# Nanobody substitutions against a DUF1573 domain-containing protein

A tryptophan on a strand, flanked by hydrophobic and charged side chains, was the landmark of this site on the target, a DUF1573 domain-containing protein from unclassified Alistipes. All structures and binding effects described here were computed rather than measured, and may be mistaken.

Target sequence: MHGSTDTLRFGRLGSGEIAVLRFQLENTSAKPLVILSTQRSCGCISLDHDAQPLAPGQARTLEMTFDSRGEYGWQLKRMDLILSGAQKPLRIFVEADIE

Starting nanobody: EVQLVESGGGVVQPGGSLRLSCVASRISDDLYAMAWYRQTPGNQRDWLATIIYDGSTKYADSVKGRFTVSRDNAKNTVYLQMNSLRPEDTALYYCRDTLNSYWGQGTLVTVSS

Numbering runs sequentially along each chain and follows no antibody scheme. In the starting model, that tryptophan, target W74, was surrounded by the binder's framework W47 and CDR2 residues T50, I52, S56 and K58. Binder A33, I52 and Y53 covered target L76, while CDR3 met the more polar target residues S41, E71, K77 and R78. Each round was compared with the template, meaning the best design up to that point.

## Round 1: A33D/S56T

With A33D/S56T applied, predicted binding was greatly reduced. In CDR1, A33 had rested against target L76, while S56 in CDR2 touched target W74. The variant could not be placed reliably, so its contacts were unknown. Burying a carboxylate against leucine was a plausible cost, although neither substitution was tested alone.

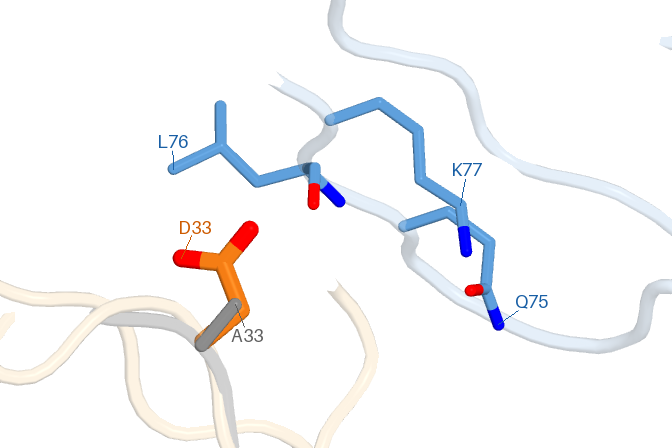
A33D laid onto the template's pose near target Q75, L76 and K77, with the old side chain gray, the new one orange and target residues blue. Here and below, any dashes link polar atoms that lie close in one sampled model; some don't hold up in repeat predictions, and the text doesn't count them.

## Round 2: K58F/S101W

The binder was altered by K58F/S101W, and its modelled grip loosened sharply. K58 in CDR2 had lain against target W74 and formed salt bridges with target E95 and D97, while S101 in CDR3 hydrogen-bonded to target K77. No dependable pose emerged. Phenylalanine could not replace the lysine's charge, and tryptophan may have been too bulky for the serine's polar surroundings.

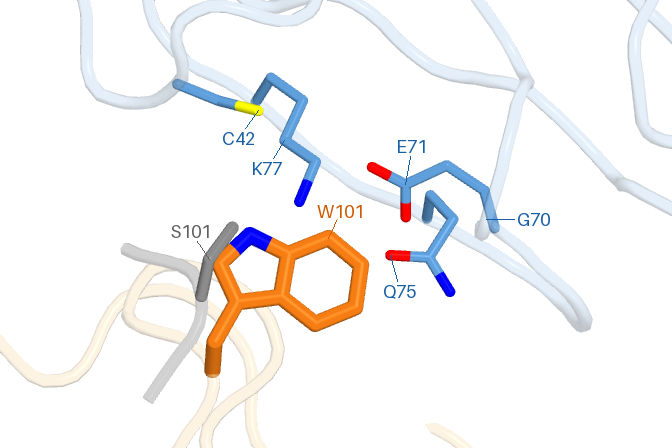
S101W near target C42, E71, Q75 and K77.

## Round 3: S56R/L99I

The predicted binding outlook for S56R/L99I was negative. Binder R56 formed a salt bridge with target E95, but K58 lost its own, and the arginine approached the like charge of target R9. In CDR3, I99 kept the backbone hydrogen bond to target S41, added one to the backbone of target L76 and reached target F93. The poorer charge arrangement may have outweighed those gains.

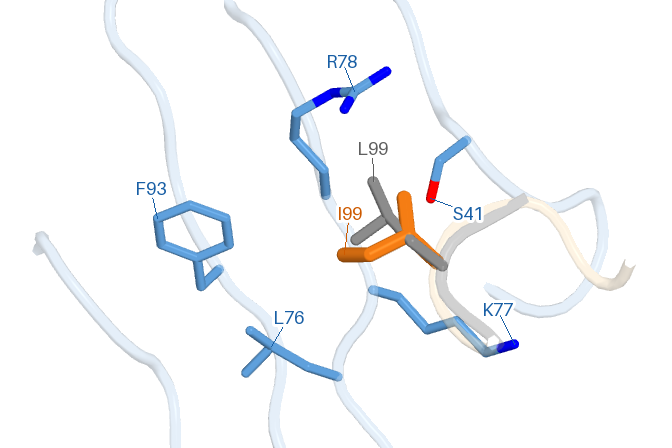
L99I among target S41, L76, K77, R78 and F93.

## Round 4: Y53F/T98N

The binder with Y53F/T98N was expected to bind more avidly than the template, and replaced it. In CDR2, F53 kept the tyrosine's packing against target L76 and F93 and also touched target H2 and G3. In CDR3, N98 retained the backbone hydrogen bond to target K77, adding a bond to the backbone of target W74 and contact with target Q75. Either a more hydrophobic ring or an amide able to reach the strand could have helped.

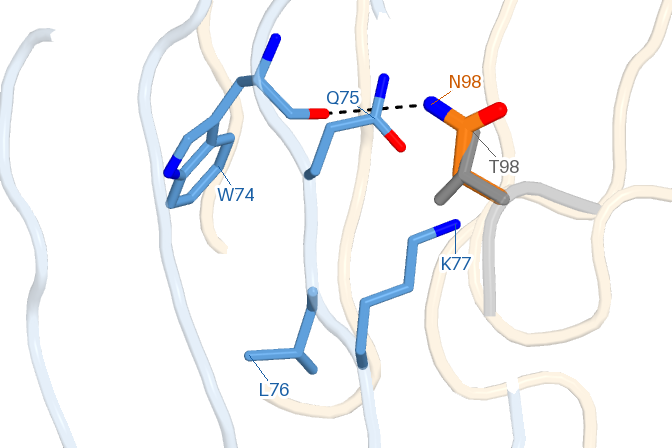
T98N beside target W74, Q75, L76 and K77.

## Round 5: Y32F/N98I

Y32F/N98I was evaluated next, and the result was a looser predicted binder than the template. Y32 in CDR1 had hydrogen-bonded to target R91 and touched target H2 and F93; F32 found no lasting partner, although binder L31 now met target R91. I98 gave up the bond to the backbone of target W74, and binder S101 lost its bond to target K77. The missing hydrogen bonds probably contributed.

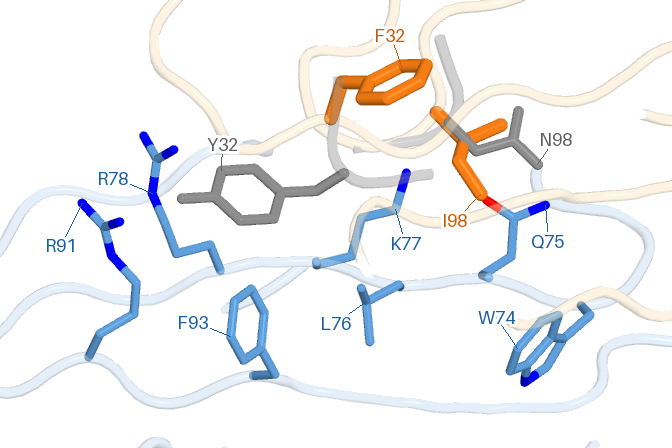
N98I and Y32F with target W74, Q75, K77, R91 and F93.

## Round 6: Y32R/S56T

Where Y32R/S56T was made, computed affinity fell steeply. Binder R32 lost the tyrosine's packing against target H2 and F93, and put a positive charge beside target R91 where a hydrogen bond had been. T56 touched target W74 just as serine had. Repulsion and the loss of the ring therefore seemed the likelier explanation.

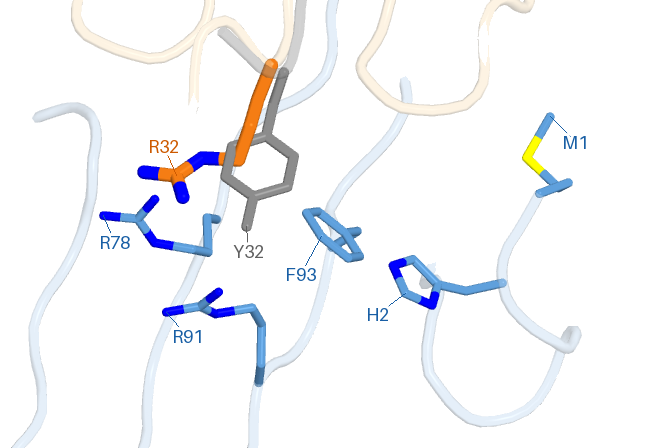
Y32R near target H2, R78, R91 and F93.

## Round 7: Y32F/I52E

With Y32F/I52E applied, binding was predicted to be much weaker. I52 in CDR2 had spanned target W74 and L76, and Y32 had bonded to target R91. The variant's placement was too uncertain to assign contacts. A glutamate facing those hydrophobic side chains would presumably have shed water without finding a compensating charge.

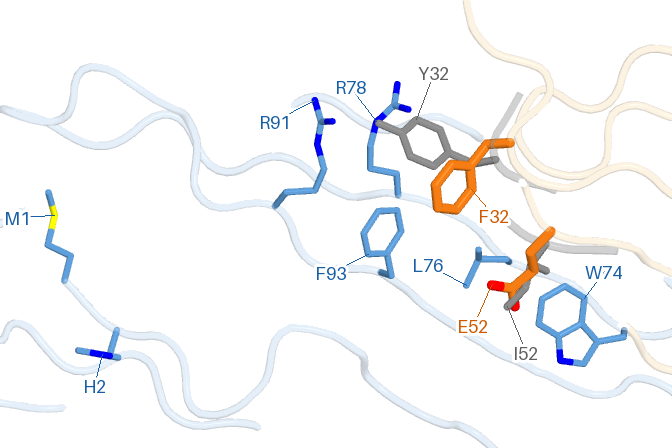
Y32F and I52E with target W74, L76, R91 and F93.

## Round 8: T50I/R96K

The substitutions T50I/R96K loosened the binder's modelled grip. In CDR2, I50 still touched target W74 but lacked the hydroxyl that had bonded to its backbone. In CDR3, K96 kept the salt bridge to target E71, to which binder S101 gained a hydrogen bond. However, binder I52 and S56 left target W74, and K58 lost target D97, suggesting that CDR2 sat less snugly.

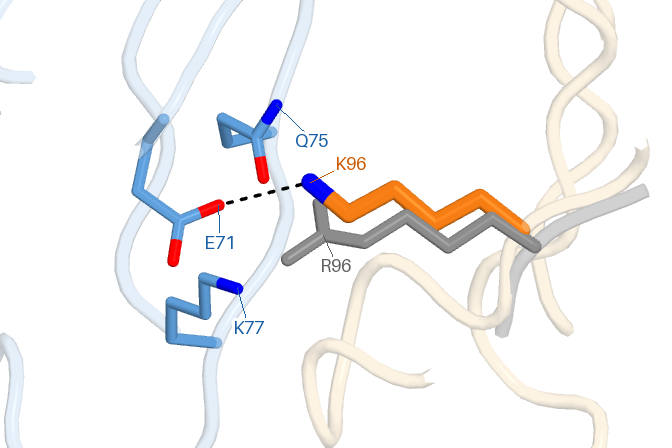
R96K beside target E71, Q75 and K77.

## Round 9: I52L/L99S

For I52L/L99S, the predicted binding outlook was positive, and both substitutions entered the template. L52 preserved the hydrophobic contact with target W74 and L76. S99 surrendered the leucine's packing against target S41, K77 and R78, but kept its backbone bond to target S41 and gained a hydrogen bond to the backbone of target L76. A small hydroxyl may have suited this polar edge better, though the reshaped side chain at binder position 52 could also have contributed.

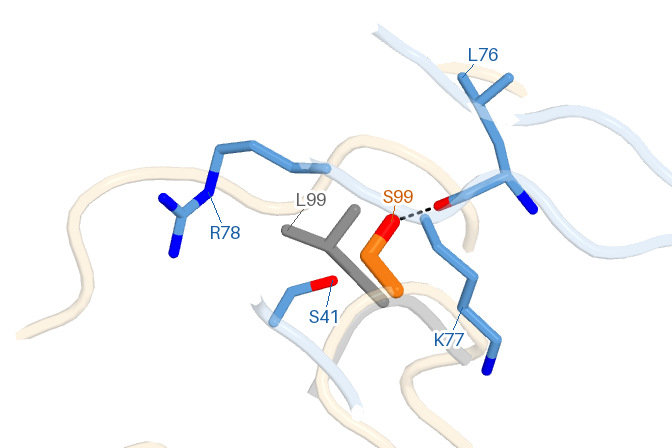
L99S among target S41, L76, K77 and R78.

## Round 10: Y32F/N100R

The binder carrying Y32F/N100R was expected to bind more avidly, and became the template. F32 lost the hydrogen bond to target R91 but lay against target R78 and F93. Binder D29 gained a salt bridge to target R91, despite nearing the like charge of target D80, and S99 added a bond to target S41. In CDR3, R100 only grazed target S41, so its contacts explained little. Y32F had appeared in earlier losing pairs, which suggested that its partners or the surrounding template mattered.

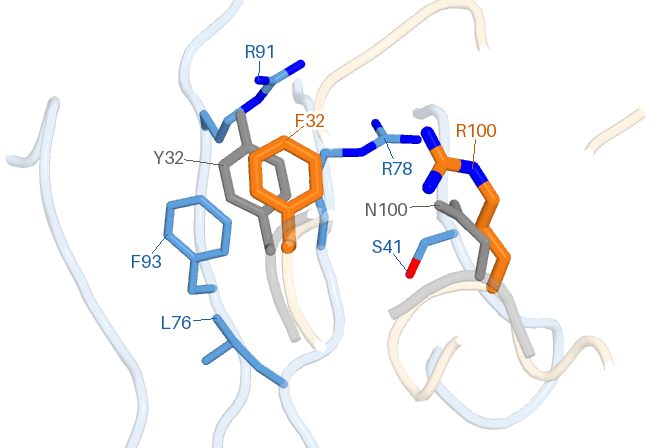
Y32F and N100R with target S41, R78, R91 and F93.

## Round 11: D29G/N98H

Evaluation of D29G/N98H gave a far looser predicted binder than the template. No trustworthy pose was obtained. Glycine removed the CDR1 carboxylate that had paired with target R78 and R91, and may have made the loop more flexible. Histidine might also have fitted poorly where N98 had reached the backbone of target W74.

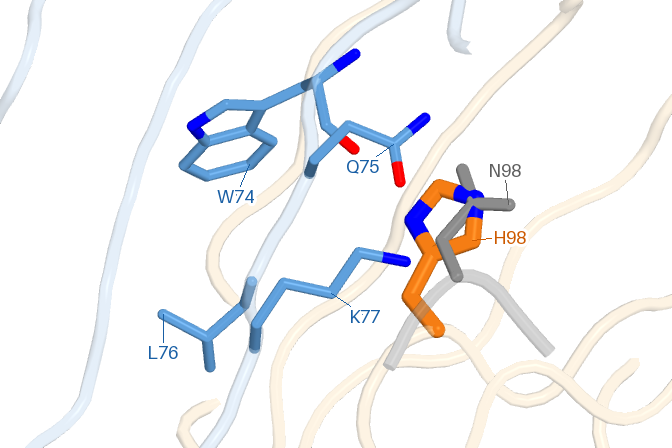
N98H beside target W74, Q75, L76 and K77.

## Round 12: L52N/F53Y

Where L52N/F53Y was introduced, predicted affinity dropped markedly. N52 still touched target W74 but no longer covered target L76, whereas Y53 kept the ring's contacts with target L76 and F93. Elsewhere, binder W47 lost target Y72, S56 lost target W74, and K58 switched from target D97 to E95. As with glutamate earlier, a polar side chain at binder position 52 seemed ill suited to this hydrophobic patch.

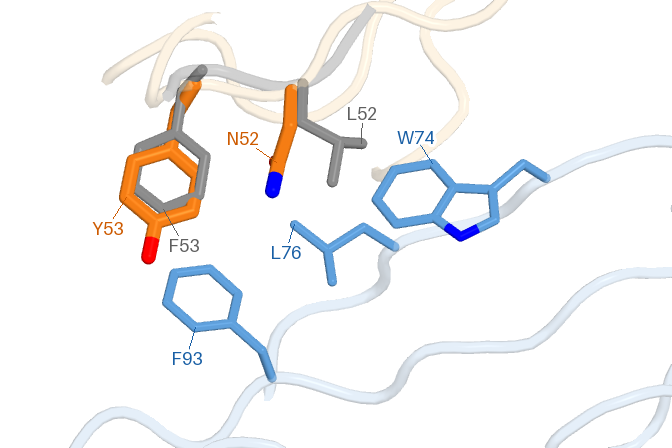
L52N and F53Y with target W74, L76 and F93.

## Round 13: S56D/S99L

With S56D/S99L applied, modelled binding was reduced. Restoring L99 recovered packing against target S41, K77 and R78, but sacrificed the serine's side-chain bonds to target S41 and the backbone of target L76. D56 remained against target W74. This fitted a preference for hydrogen bonding at binder position 99, although the new aspartate could have shared the blame.

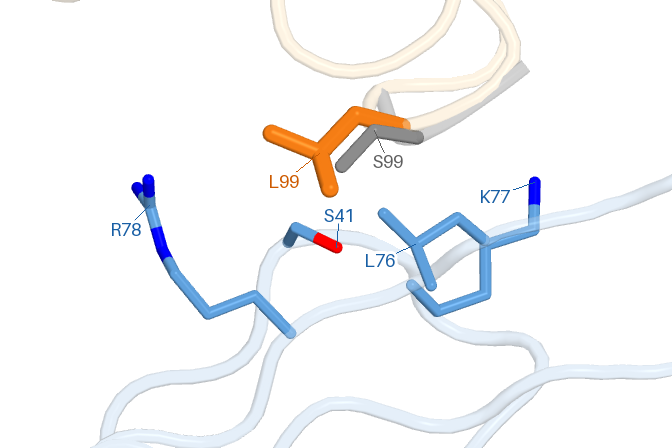
S99L among target S41, L76, K77 and R78.

## Round 14: S56D/R96H

The binder was changed by S56D/R96H, and its predicted grip slackened. R96 had formed a salt bridge with target E71 and a hydrogen bond with target Q75; the shorter, largely neutral histidine scarcely reached that glutamate. D56 again stayed against target W74. The arginine's bonds were probably worth its proximity to positively charged target K77, but S56D again clouded the comparison.

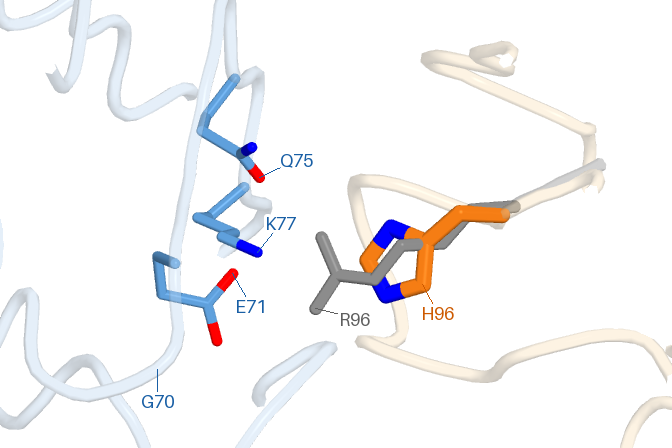
R96H near target G70, E71, Q75 and K77.

## Round 15: N98Q/S101M

The computed binding outlook for N98Q/S101M was strongly negative. Q98 reproduced the asparagine's contacts, while M101 exchanged hydrogen bonds to target E71 and K77 for packing against target C42 and C44. Binder Y37 and R96 both lost their bonds to target Q75, and Y37 also stopped packing against target Y72. Either longer side chain could have disturbed this polar network.

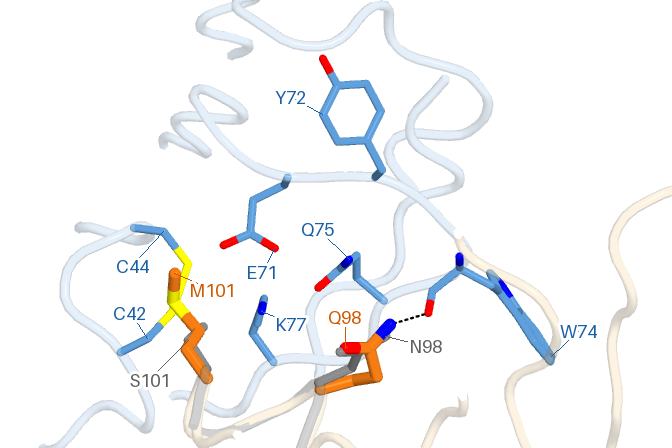
N98Q and S101M with target C42, C44, E71, W74, Q75 and K77.

## Round 16: A33M/T50V

The binder with A33M/T50V was expected to bind far less avidly than the template. M33 extended beyond target L76 to W74 and Q75, but binder L52 lost its contact with that leucine, and S56 left target W74. V50, though close to threonine in shape, could not make its bond to the backbone of target W74. Crowding and the missing hydroxyl were both plausible causes.

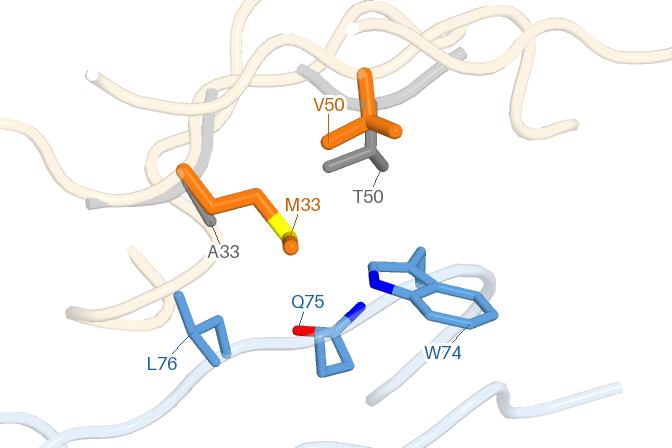
A33M and T50V beside target W74, Q75 and L76.

## Round 17: F53V/K58W

When F53V/K58W was evaluated, the result was a much looser predicted binder. V53 made no sustained contact, apparently being too short to reach target L76 and F93 as the ring had. W58 still lay against target W74 but forfeited the salt bridge to target D97, and binder S56 lost its contact with target W74. A new aromatic ring seemed unable to make up for these losses.

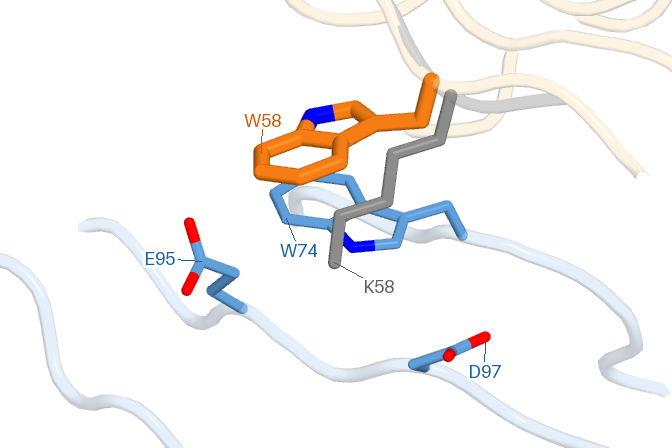
K58W near target W74, E95 and D97.

## The final design: Y32F/I52L/Y53F/T98N/L99S/N100R

The best design was the template established in round 10, which also carried the substitutions from rounds 4 and 9. It was predicted to bind far better than the starting nanobody, and its interface was modelled with confidence.

Final sequence: EVQLVESGGGVVQPGGSLRLSCVASRISDDLFAMAWYRQTPGNQRDWLATILFDGSTKYADSVKGRFTVSRDNAKNTVYLQMNSLRPEDTALYYCRDNSRSYWGQGTLVTVSS

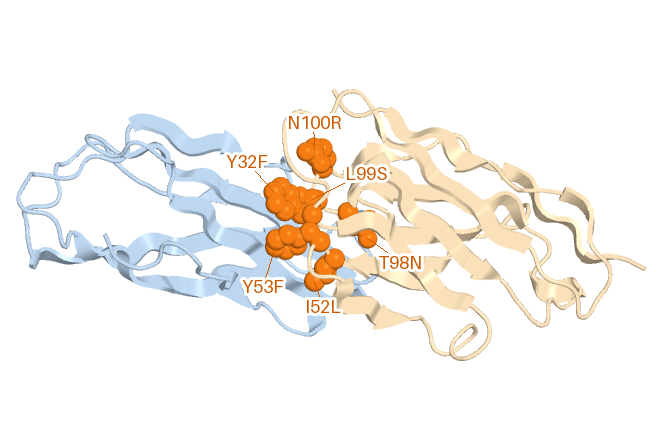
The whole final complex, with the target pale blue, the binder pale orange and side chains that differ from the start as orange spheres.

## What the predictions favored

Because substitutions came in pairs, these preferences remained inferences. The predictions favored close hydrophobic cover over target W74, L76 and F93, supplied by a small binder A33, an aliphatic L52 and aromatic F32 and F53. Framework Y37 and W47, never varied, held the stretch from target Y72 to Q75.

Beside that patch, they favored short polar side chains. Binder T50 and N98 bonded to the backbone of target W74, S99 to target S41 and the backbone of target L76, and S101 to target E71 and K77. Complementary charges completed the interface, with binder D29 facing target R78 and R91, K58 facing target D97, and R96 facing target E71.

The changes to avoid on the binder, by the same predictions, were charge or bulk at 33, polarity at 52, positive charge at 32, loss of the ring at 53, and removal of those hydrogen bonds or salt bridges. No pair that replaced S56 helped. Extra hydrophobic contact was a poor guide by itself, since variants that gained it while giving up polar bonds were repeatedly predicted to bind less well.